Nanobody design against a DUF982 domain-containing protein from Labrys

The site on this Labrys DUF982 domain-containing protein posed a problem of mixed chemistry. Its helices presented leucine and methionine side chains beside acids and amides, so a binder had to cover nonpolar surface while leaving nearby polar groups with water or a hydrogen-bond partner. All structures and effects on binding described here were computed, not measured, and may be mistaken.

Target sequence, possibly a single domain of the protein: MSTIPFHHPVSFRLGKGRVVVVRSVQEALDFLDNRWPEVGDDLYIAARSACLEALMDPGKAKAARYAFIDALGEAGLEPAFEFGFMAAMANSSRHRMSS

Starting nanobody: QVQLVESGGGLVQAGGSLRLSCAASGSISSFNAMGWYRQAPGKERELVAAIFNTGLAFYADSVKGRFTISRDNAKNTVYLQMNSLKPEDTAVYYCNFLNIIINPGSISLTGYWGKGTPVTVSS

Predicted structure:
């Protein structure tokens, strides 16, 4: 199996203090399919679609990474550290996206 | 053990249509994804279209609106309807079937390729 790496890992908090690091398209799909905390909304669907496309076309990995980051913001999953708000813009909940 | 049989290629005039088919045989009864790739002389193989078992489909920008991918899960067959063909569509077309297994912490892809079917679009 050929891993399709992200250019940069994606790190975010899940629950109380747990940090998740996602390094590839495959790991993003694993999280989207098996570990997503709630019913997905528009950006979740877009991220899953972008990651599936990247499995078939590895040149799409960068777009999949950004789509995954957007979905994390929709779900309210904060970046693990850092300047947070300014870097991500979005730690918004999925409810704000769907209303 | 899994054999992919492609058909439907050939020579066609610009503006014409072709329908490619690819059927899988063997012990695997389902595939998560099926797709078509093409390779023109001197170029890299590129994705043309892919379709997942859910019906979700993807197309290369160069073929959107002209090509339609579909699948028949009962026959383990993928189709590519190619309309409004252009000389730049000339290539060898390959089908690809994937079994994608997503386990917690692990993703496995097992893929199978057809032998290819040449398509020539004359101007």
């Amino acid at each position: 199996m050929s891993t399709i790496p992200f250019h940069h890992p994606v790190s975010f908090r899940l629950g109380k203090g747990r940090v998740v690091v996602v390094r590839s398209v495959q790991e993003a799909l694993d999280f989207l399919d098996n570990r997503w905390p709630e019913v997905g909304d528009d950006l979740y669907i877009a991220a899953r679609s972008a990651c599936l496309e990247a499995l078939m076309d590895p040149g799409k990995a960068k777009a999949a990474r950004y789509a995954f980051i957007d979905a994390l913001g929709e779900a309210g999953l904060e970046p693990a550290f850092e300047f947070g708000f300014m870097a991500a813009m979005a730690n918004s909940s999925r409810h704000r996206m769907s209303s | 053990q899994v054999q992919l049989v492609e058909s439907g290629g050939g020579l066609v005039q610009a503006g014409g249509s072709l329908r490619l088919s690819c059927a899988a045989s063997g012990s695997i009864s389902s595939f998560n994804a099926m797709g078509w790739y093409r390779q023109a002389p001197g170029k890299e193989r590129e994705l043309v279209a892919a379709i997942f078992n859910t019906g979700l489909a993807f197309y290369a920008d160069s073929v959107k609106g002209r090509f339609t991918i579909s699948r028949d899960n009962a026959k383990n067959t993928v189709y590519l309807q190619m309309n409004s063909l252009k000389p730049e569509d000339t290539a060898v077309y390959y089908c690809n079937f994937l079994n994608i297994i997503i386990n917690p912490g692990s993703i496995s892809l097992t893929g199978y390729w057809g032998k290819g079917t040449p398509v020539t679009v004359s101007s």

Numbering is sequential along each chain and follows no antibody scheme. In the starting model, the binder's Leu47, Ala50, Phe52 and Leu98 surrounded target Met56, whose backbone formed a hydrogen bond with framework Tyr37. CDR2 also covered the target's Ser49, Leu52 and Glu53, while CDR3 reached its Met1 and the helix running through Gln26, Leu29, Asp30 and Asp33. Each mutant was made from, and compared with, the best design up to that point, called the parent.

1. L98G/L109P ranked worse than the starting design. In CDR3, Leu98 had rested against target Met56 and Leu109 against target Met1. The mutant could not be placed reliably, so its contacts were unknown. Glycine removed a nonpolar side chain and proline restricted the backbone, and either may have unsettled the loop.

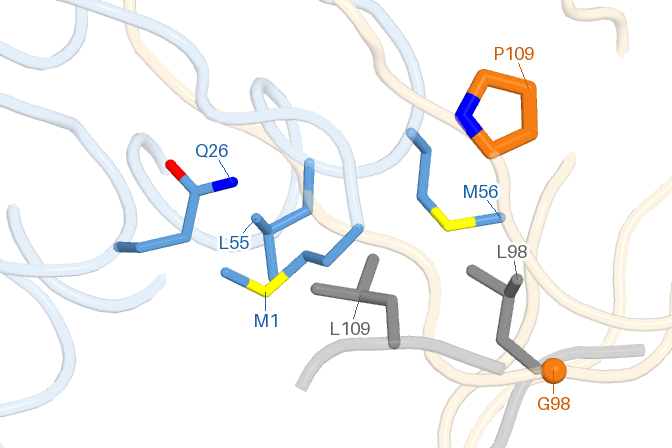
L98G/L109P laid onto the parent's pose, with old side chains in gray, new ones in orange and target Met1, Gln26, Leu55 and Met56 in blue. The close-ups each come from a single predicted structure, whose polar contacts are dashed; the text counts only contacts that most of the models share.

2. F58M/P104V/I107Q ranked lower. The parent's Phe58 had covered target Ser49, Leu52 and Glu53, its Pro104 had grazed target Asp30 and Asn34, and its Ile107 had lain against target Gln26 and Leu29. No dependable binding geometry emerged to distinguish the effects of a lost ring, a freer loop and a more polar side chain.

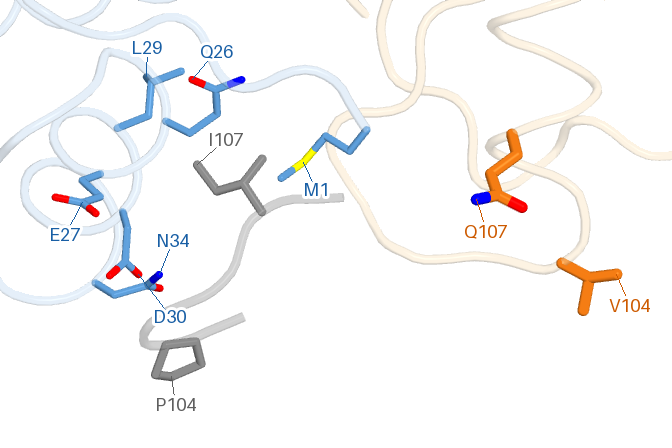
P104V/I107Q on the parent's pose, near target Gln26, Leu29, Asp30 and Asn34.

3. With A50S alone, computed binding went down. Ala50 of CDR2 had set its methyl group against target Met56, and the serine mutant's position on the target was uncertain. A plausible cause was the cost of burying a hydroxyl beside a nonpolar side chain.

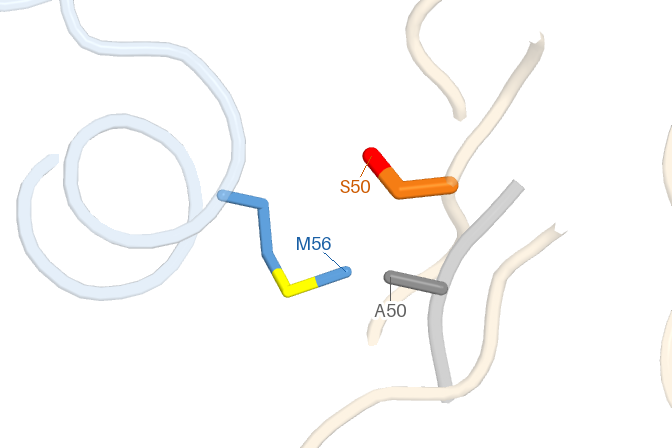
A50S beside target Met56.

4. A33Y/G105S was inferior by the score. Ala33 in CDR1 had just reached target Met56, and the backbone of Gly105 in CDR3 had hydrogen-bonded to target Asp30. Tyrosine may have crowded the methionine, or serine altered the loop, but the modelled complex was too uncertain to tell.

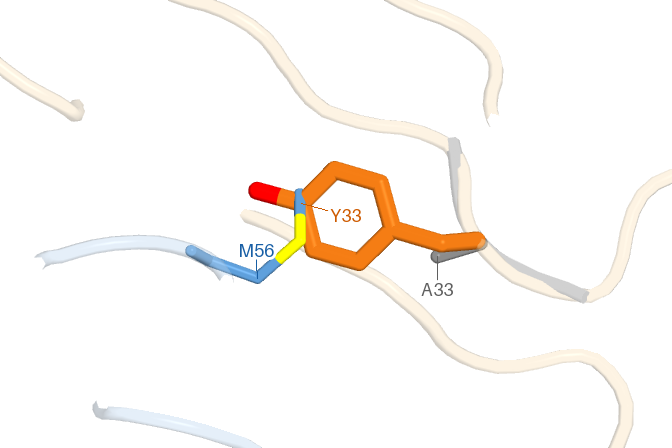
A33Y overlaid on the parent's pose, with target Met56.

5. A33V/I107L was predicted to bind more weakly. Valine added bulk where binder Ala33 had brushed target Met56, and leucine moved the branch point of a side chain that had met target Gln26 and Leu29. Both edits kept nonpolar character, suggesting a problem of shape, though no reliable pose was available to confirm it.

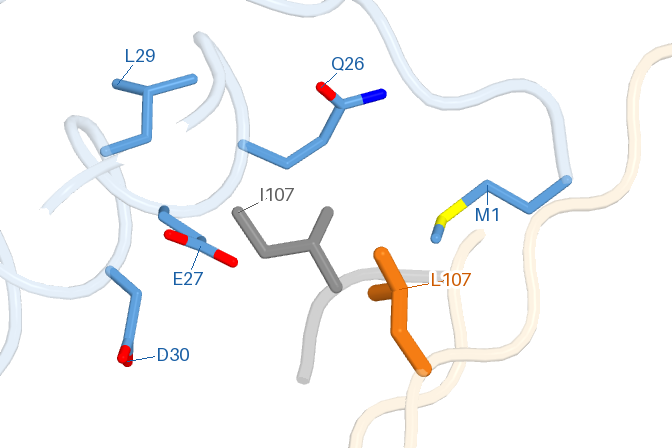
I107L on the parent's pose, near target Gln26, Leu29 and Asp30.

6. F52G/N103S/L109F ranked below the parent. Binder Phe52 had spanned target Leu52 and Met56, while in CDR3 Asn103 had skimmed target Asp30 and Asn34 and Leu109 had met target Met1. The new contacts could not be established. Deleting a ring from the nonpolar patch was a likely cost, but it was not tested alone.

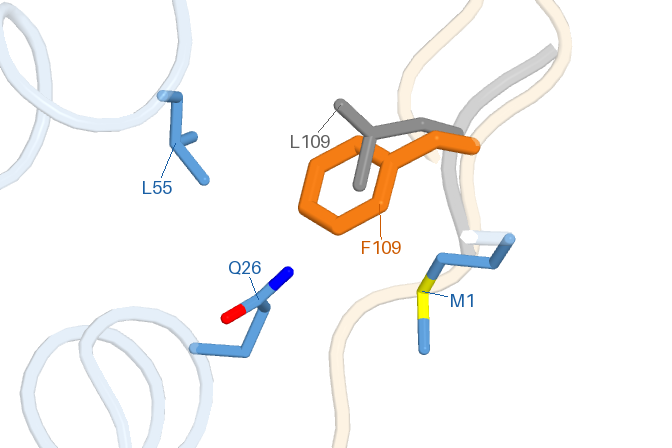
L109F overlaid on the parent's pose, with target Met1, Gln26 and Leu55.

7. F58I/N99Q/I102R ranked worse. The edits replaced the CDR2 ring lying over target Ser49, Leu52 and Glu53, a CDR3 asparagine without a regular partner, and the CDR3 isoleucine beside target Asp30 and Asp33. Arginine could in principle pair with those acids, but no trustworthy pose showed whether it did.

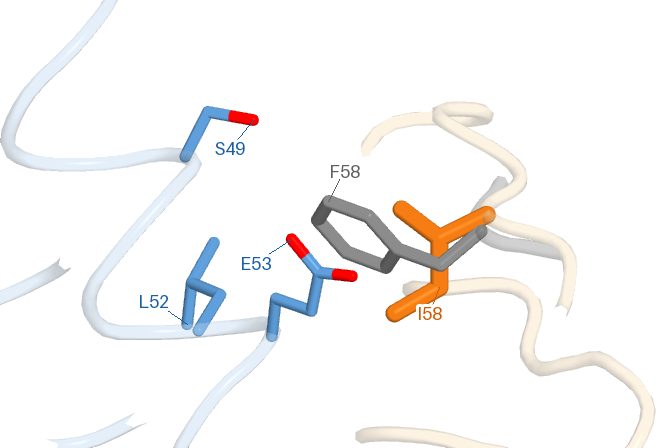
F58I on the parent's pose, with target Ser49, Leu52 and Glu53.

8. I102K/G111Q ranked better and became the parent. In CDR3, Ile102 had pressed against target Asp30 and Asp33, whereas lysine only grazed target Asp33 and Asn34. Binder Gln111 reached target Met1, where glycine had made no lasting contact. Elsewhere in the loop, Leu109 gained target Leu55 and Gly105 lost its hydrogen bond to target Asp30. The added packing may have outweighed the losses, and a positive charge may have suited the acidic helix.

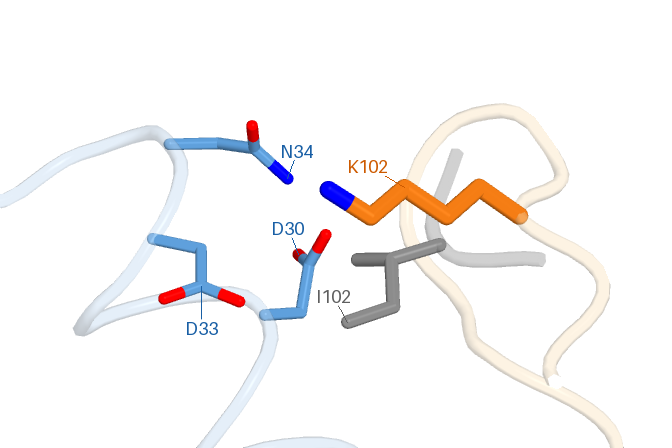
I102K beside target Asp30, Asp33 and Asn34.

9. Computed binding went down with I28T/F58I. Position 28 in CDR1 had no consistent target contact before or after. Binder Ile58 kept target Glu53 and reached Met56, but gave up Ser49 and Leu52. Although binder Leu56 picked up target Leu52, the binder's Ala33 and Leu109 lost target Met56 and Leu55, respectively. The branched side chain probably fitted the helix less well than the flat ring.

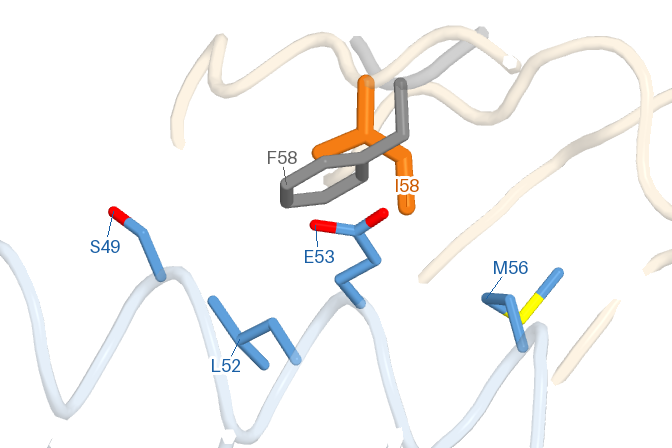
F58I with target Ser49, Leu52, Glu53 and Met56.

10. M34F/F52W was predicted to bind far more tightly, and both edits were kept. In CDR2, Trp52 retained the phenylalanine's contacts with target Leu52 and Met56 and added Leu55. In CDR1, Phe31 settled against target Leu52, while position 34 still only brushed target Met56. Fuller coverage of the nonpolar patch by the larger ring was the likeliest explanation, although M34F may have helped indirectly.

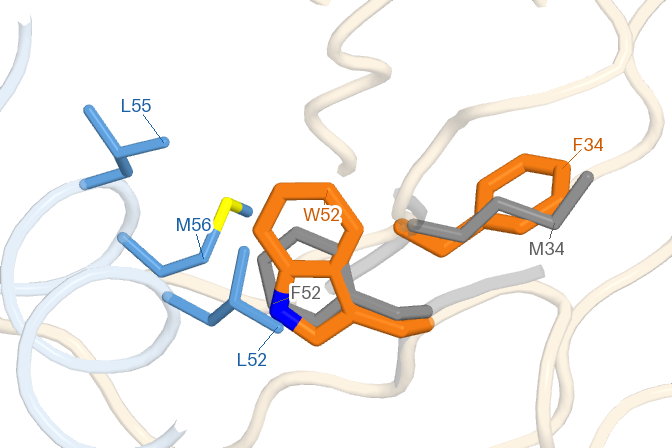
M34F/F52W with target Leu52, Leu55 and Met56.

11. L56F/L109F ranked about level with the parent and was not kept. Binder Phe56 sat more firmly on target Ser49 and Leu52 than leucine had. Binder Phe109 retained target Met1 and Leu55, adding Gln26 and a backbone hydrogen bond with Met1. Binder Phe58 gained target Met56, and binder Lys102 no longer lay near the like-charged target Arg48. However, the binder's Leu47 and Ile107 lost target Met56 and Leu29, respectively, so gains and losses may have cancelled.

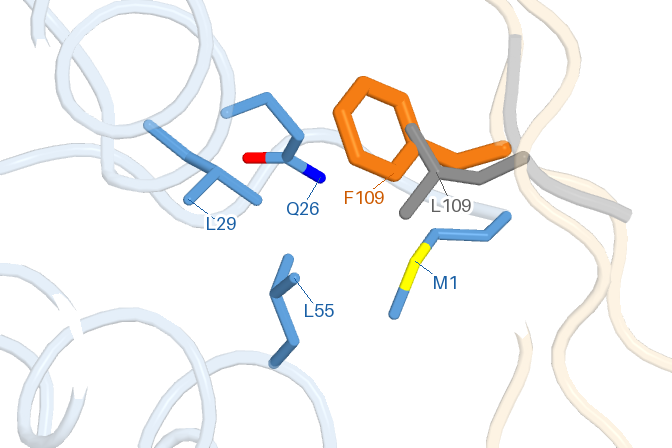
L109F with target Met1, Gln26, Leu29 and Leu55.

12. L56F/F58I ranked far lower. In CDR2, position 56 lost its light contact with target Ser49 and Leu52, Ile58 kept target Glu53 but not Leu52, and Trp52 came off target Leu55. A new backbone hydrogen bond from binder Ser106 to target Asn34 did not compensate. Since L56F had been tolerated alongside L109F, F58I was the stronger suspect.

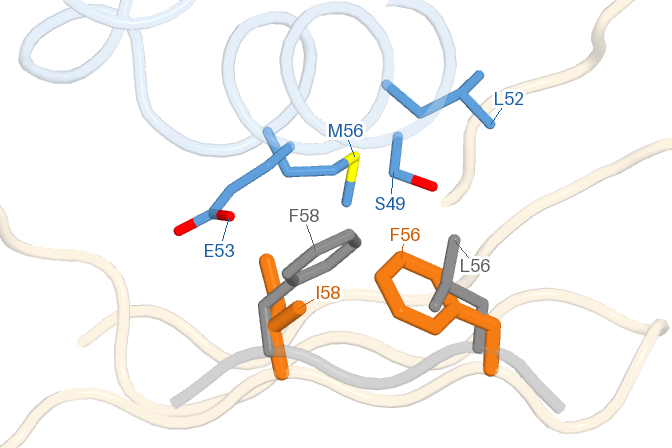
L56F/F58I with target Ser49, Leu52, Glu53 and Met56.

13. For F58L/I100V, computed binding fell sharply. Binder Leu58 held target Glu53 but lost Leu52, the shorter Val100 in CDR3 gave up a marginal contact with target Leu55, and the nanobody moved on the target. Leucine seemed to share isoleucine's difficulty in replacing the ring, though I100V may have contributed.

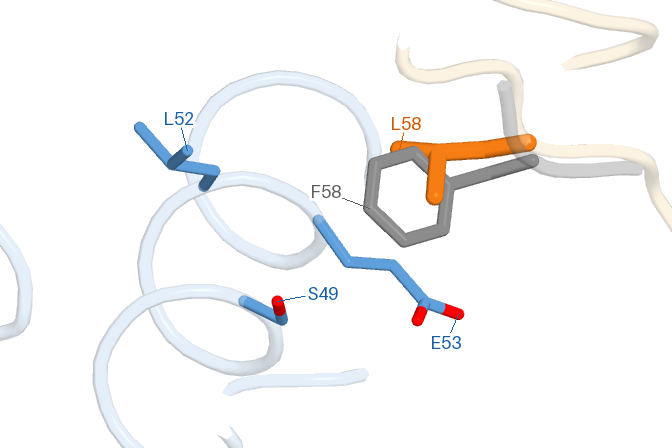
F58L with target Ser49, Leu52 and Glu53.

14. L56I/G105Y/S106T was far inferior by the score. Binder Ile56 lost the leucine's slight contact with target Ser49 and Leu52. In CDR3, Tyr105 still only skimmed target Asp30, as Thr106 did target Asp30 and Asn34. These small contact changes did not explain so large a drop.

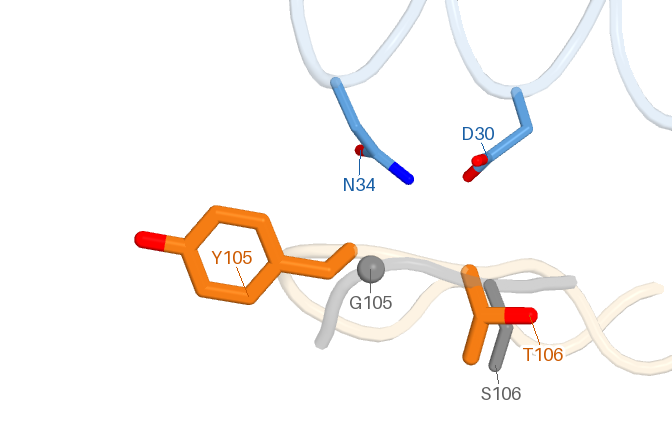
G105Y/S106T near target Asp30 and Asn34.

15. F31V/I107H/Q111F was predicted to bind much more weakly. Val31 in CDR1 no longer reached target Leu52, and His107 in CDR3 lost the isoleucine's hold on target Leu29. Binder Phe111 stayed against target Met1, but binder Leu109 came away from it. Reduced nonpolar packing across the site probably accounted for the decline.

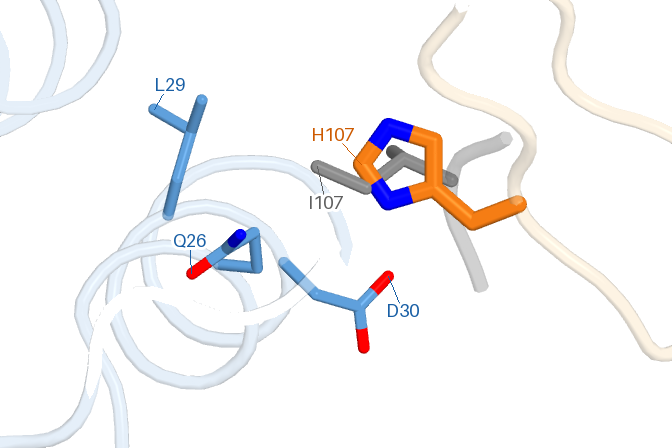
I107H near target Gln26, Leu29 and Asp30.

16. L56H/I100N ranked far worse. Binder His56 lay against target Leu52, which leucine had only grazed, while binder Asn100 lost a light contact with target Leu55. Binder Phe58 gained target Ser49, binder Leu109 formed a backbone hydrogen bond with target Met1, and binder Lys102 drew away from target Arg48. These apparent gains may have been outweighed by binder Gln111 leaving target Met1, or by placing polar groups beside the target's leucines.

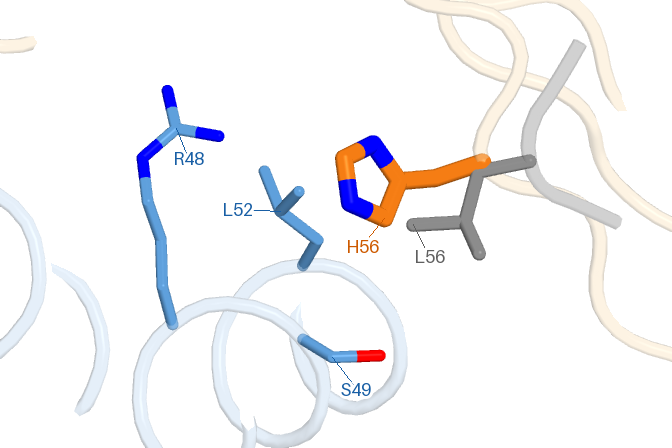
L56H near target Arg48, Ser49 and Leu52.

17. L109M ranked higher and was carried forward. The CDR3 methionine kept the leucine's contacts with target Met1 and Leu55 and extended to Gln26. Phenylalanine had also reached target Gln26 in mutant 11, alongside L56F, without a net gain. The benefit may therefore have depended on a flexible chain that added contact without displacing its neighbours.

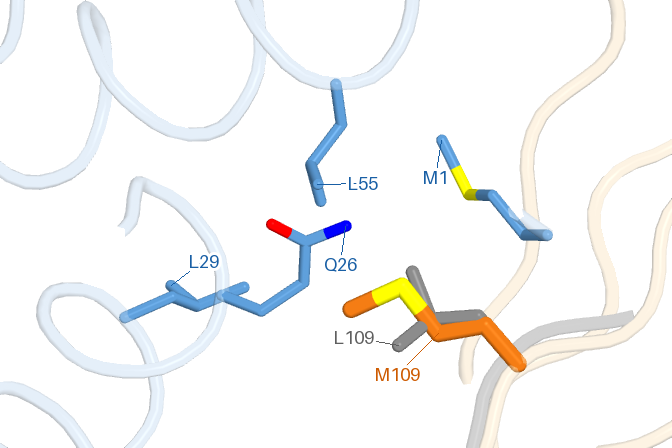
L109M with target Met1, Gln26, Leu29 and Leu55.

18. Q111G sent computed binding far down. Restoring the original CDR3 glycine removed the contact with target Met1, the nanobody changed position, and binder Leu56 lost target Ser49. This single edit showed that Gln111 mattered in this parent, perhaps both for its packing and for limiting loop flexibility.

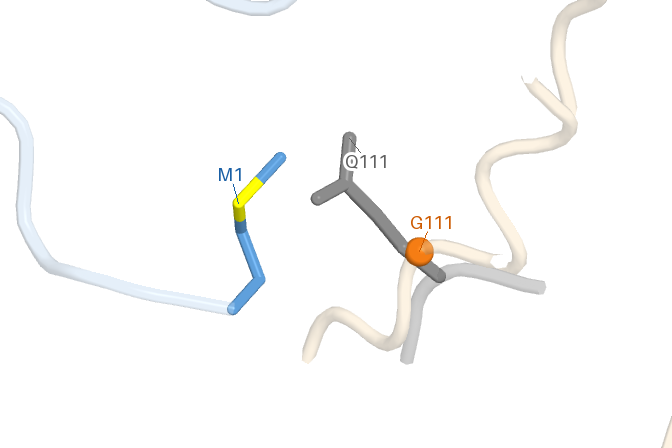
Q111G beside target Met1.

19. T54D/I107Y/S108I was superior by the score and was kept. Binder Ile107 had contacted target Leu29 and Asp30, whereas tyrosine retained Leu29 and both lay against and hydrogen-bonded to target Asp33. Binder Lys102 exchanged its salt bridge with that aspartate for a hydrogen bond to target Asn34. Position 54 in CDR2 and position 108 in CDR3 made no persistent target contact in either design. A ring tipped with a hydroxyl plausibly suited this mixed surface, although I107Y was not isolated.

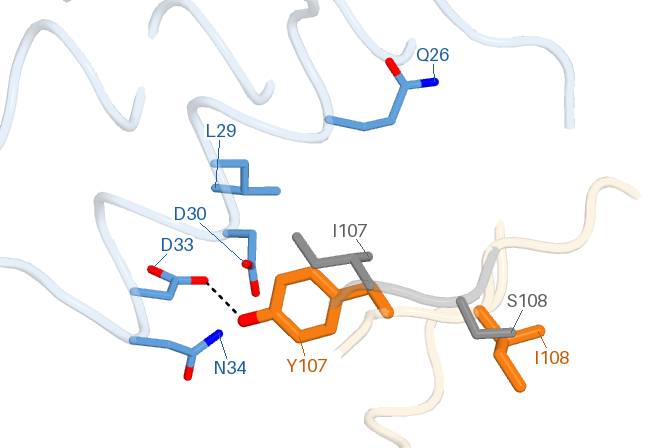
I107Y/S108I near target Leu29, Asp30, Asp33 and Asn34.

Mutant 19 was the best design overall. It carried M34F/F52W/T54D/I102K/I107Y/S108I/L109M/G111Q, ranked far better than the start and had a confidently predicted interface.

Final nanobody: QVQLVESGGGLVQAGGSLRLSCAASGSISSFNAFGWYRQAPGKERELVAAIWNDGLAFYADSVKGRFTISRDNAKNTVYLQMNSLKPEDTAVYYCNFLNIIKNPGSYIMTQYWGKGTPVTVSS

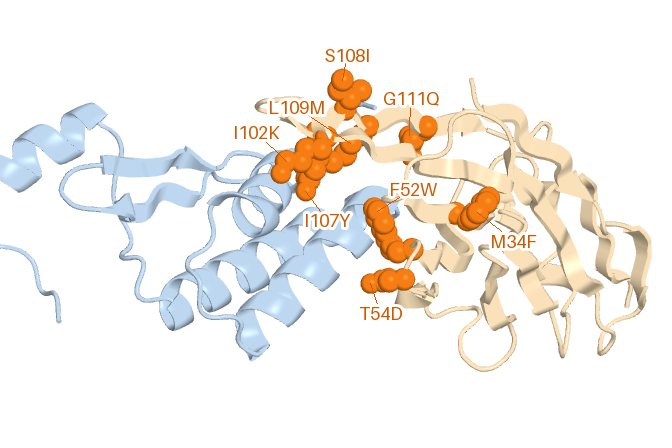
The final complex, with the target in pale blue, the binder in pale orange and side chains that differ from the start as orange spheres.

The predictions favored broad nonpolar coverage of target Leu52, Leu55 and Met56. In the final model, binder Trp52 spanned that patch and hydrogen-bonded to the backbone of target Leu52, a residue also covered by the binder's aromatic Phe31 and Phe58. Around target Met56, the binder retained small side chains at Ala33 and Ala50, aliphatic ones at Leu47 and Leu98, and the hydrogen bond from Tyr37. At target Met1, the favored partners were a flexible Met109 and Gln111 in CDR3, each supported by a single edit. Along the more polar helix, the best design used hydrogen-bond donors, binder Tyr107 and Lys102, although neither was tested alone.

The clearest things to avoid in the binder were serine at position 50 and glycine at 111. Every mutant that replaced binder Phe58, enlarged Ala33 or changed Ile100 also ranked lower, as did those that removed the ring at 31 or 52, though always with other edits present. Overall, the predictions favored keeping aromatic rings on the target's nonpolar patch and adding polar contacts where they left that packing intact.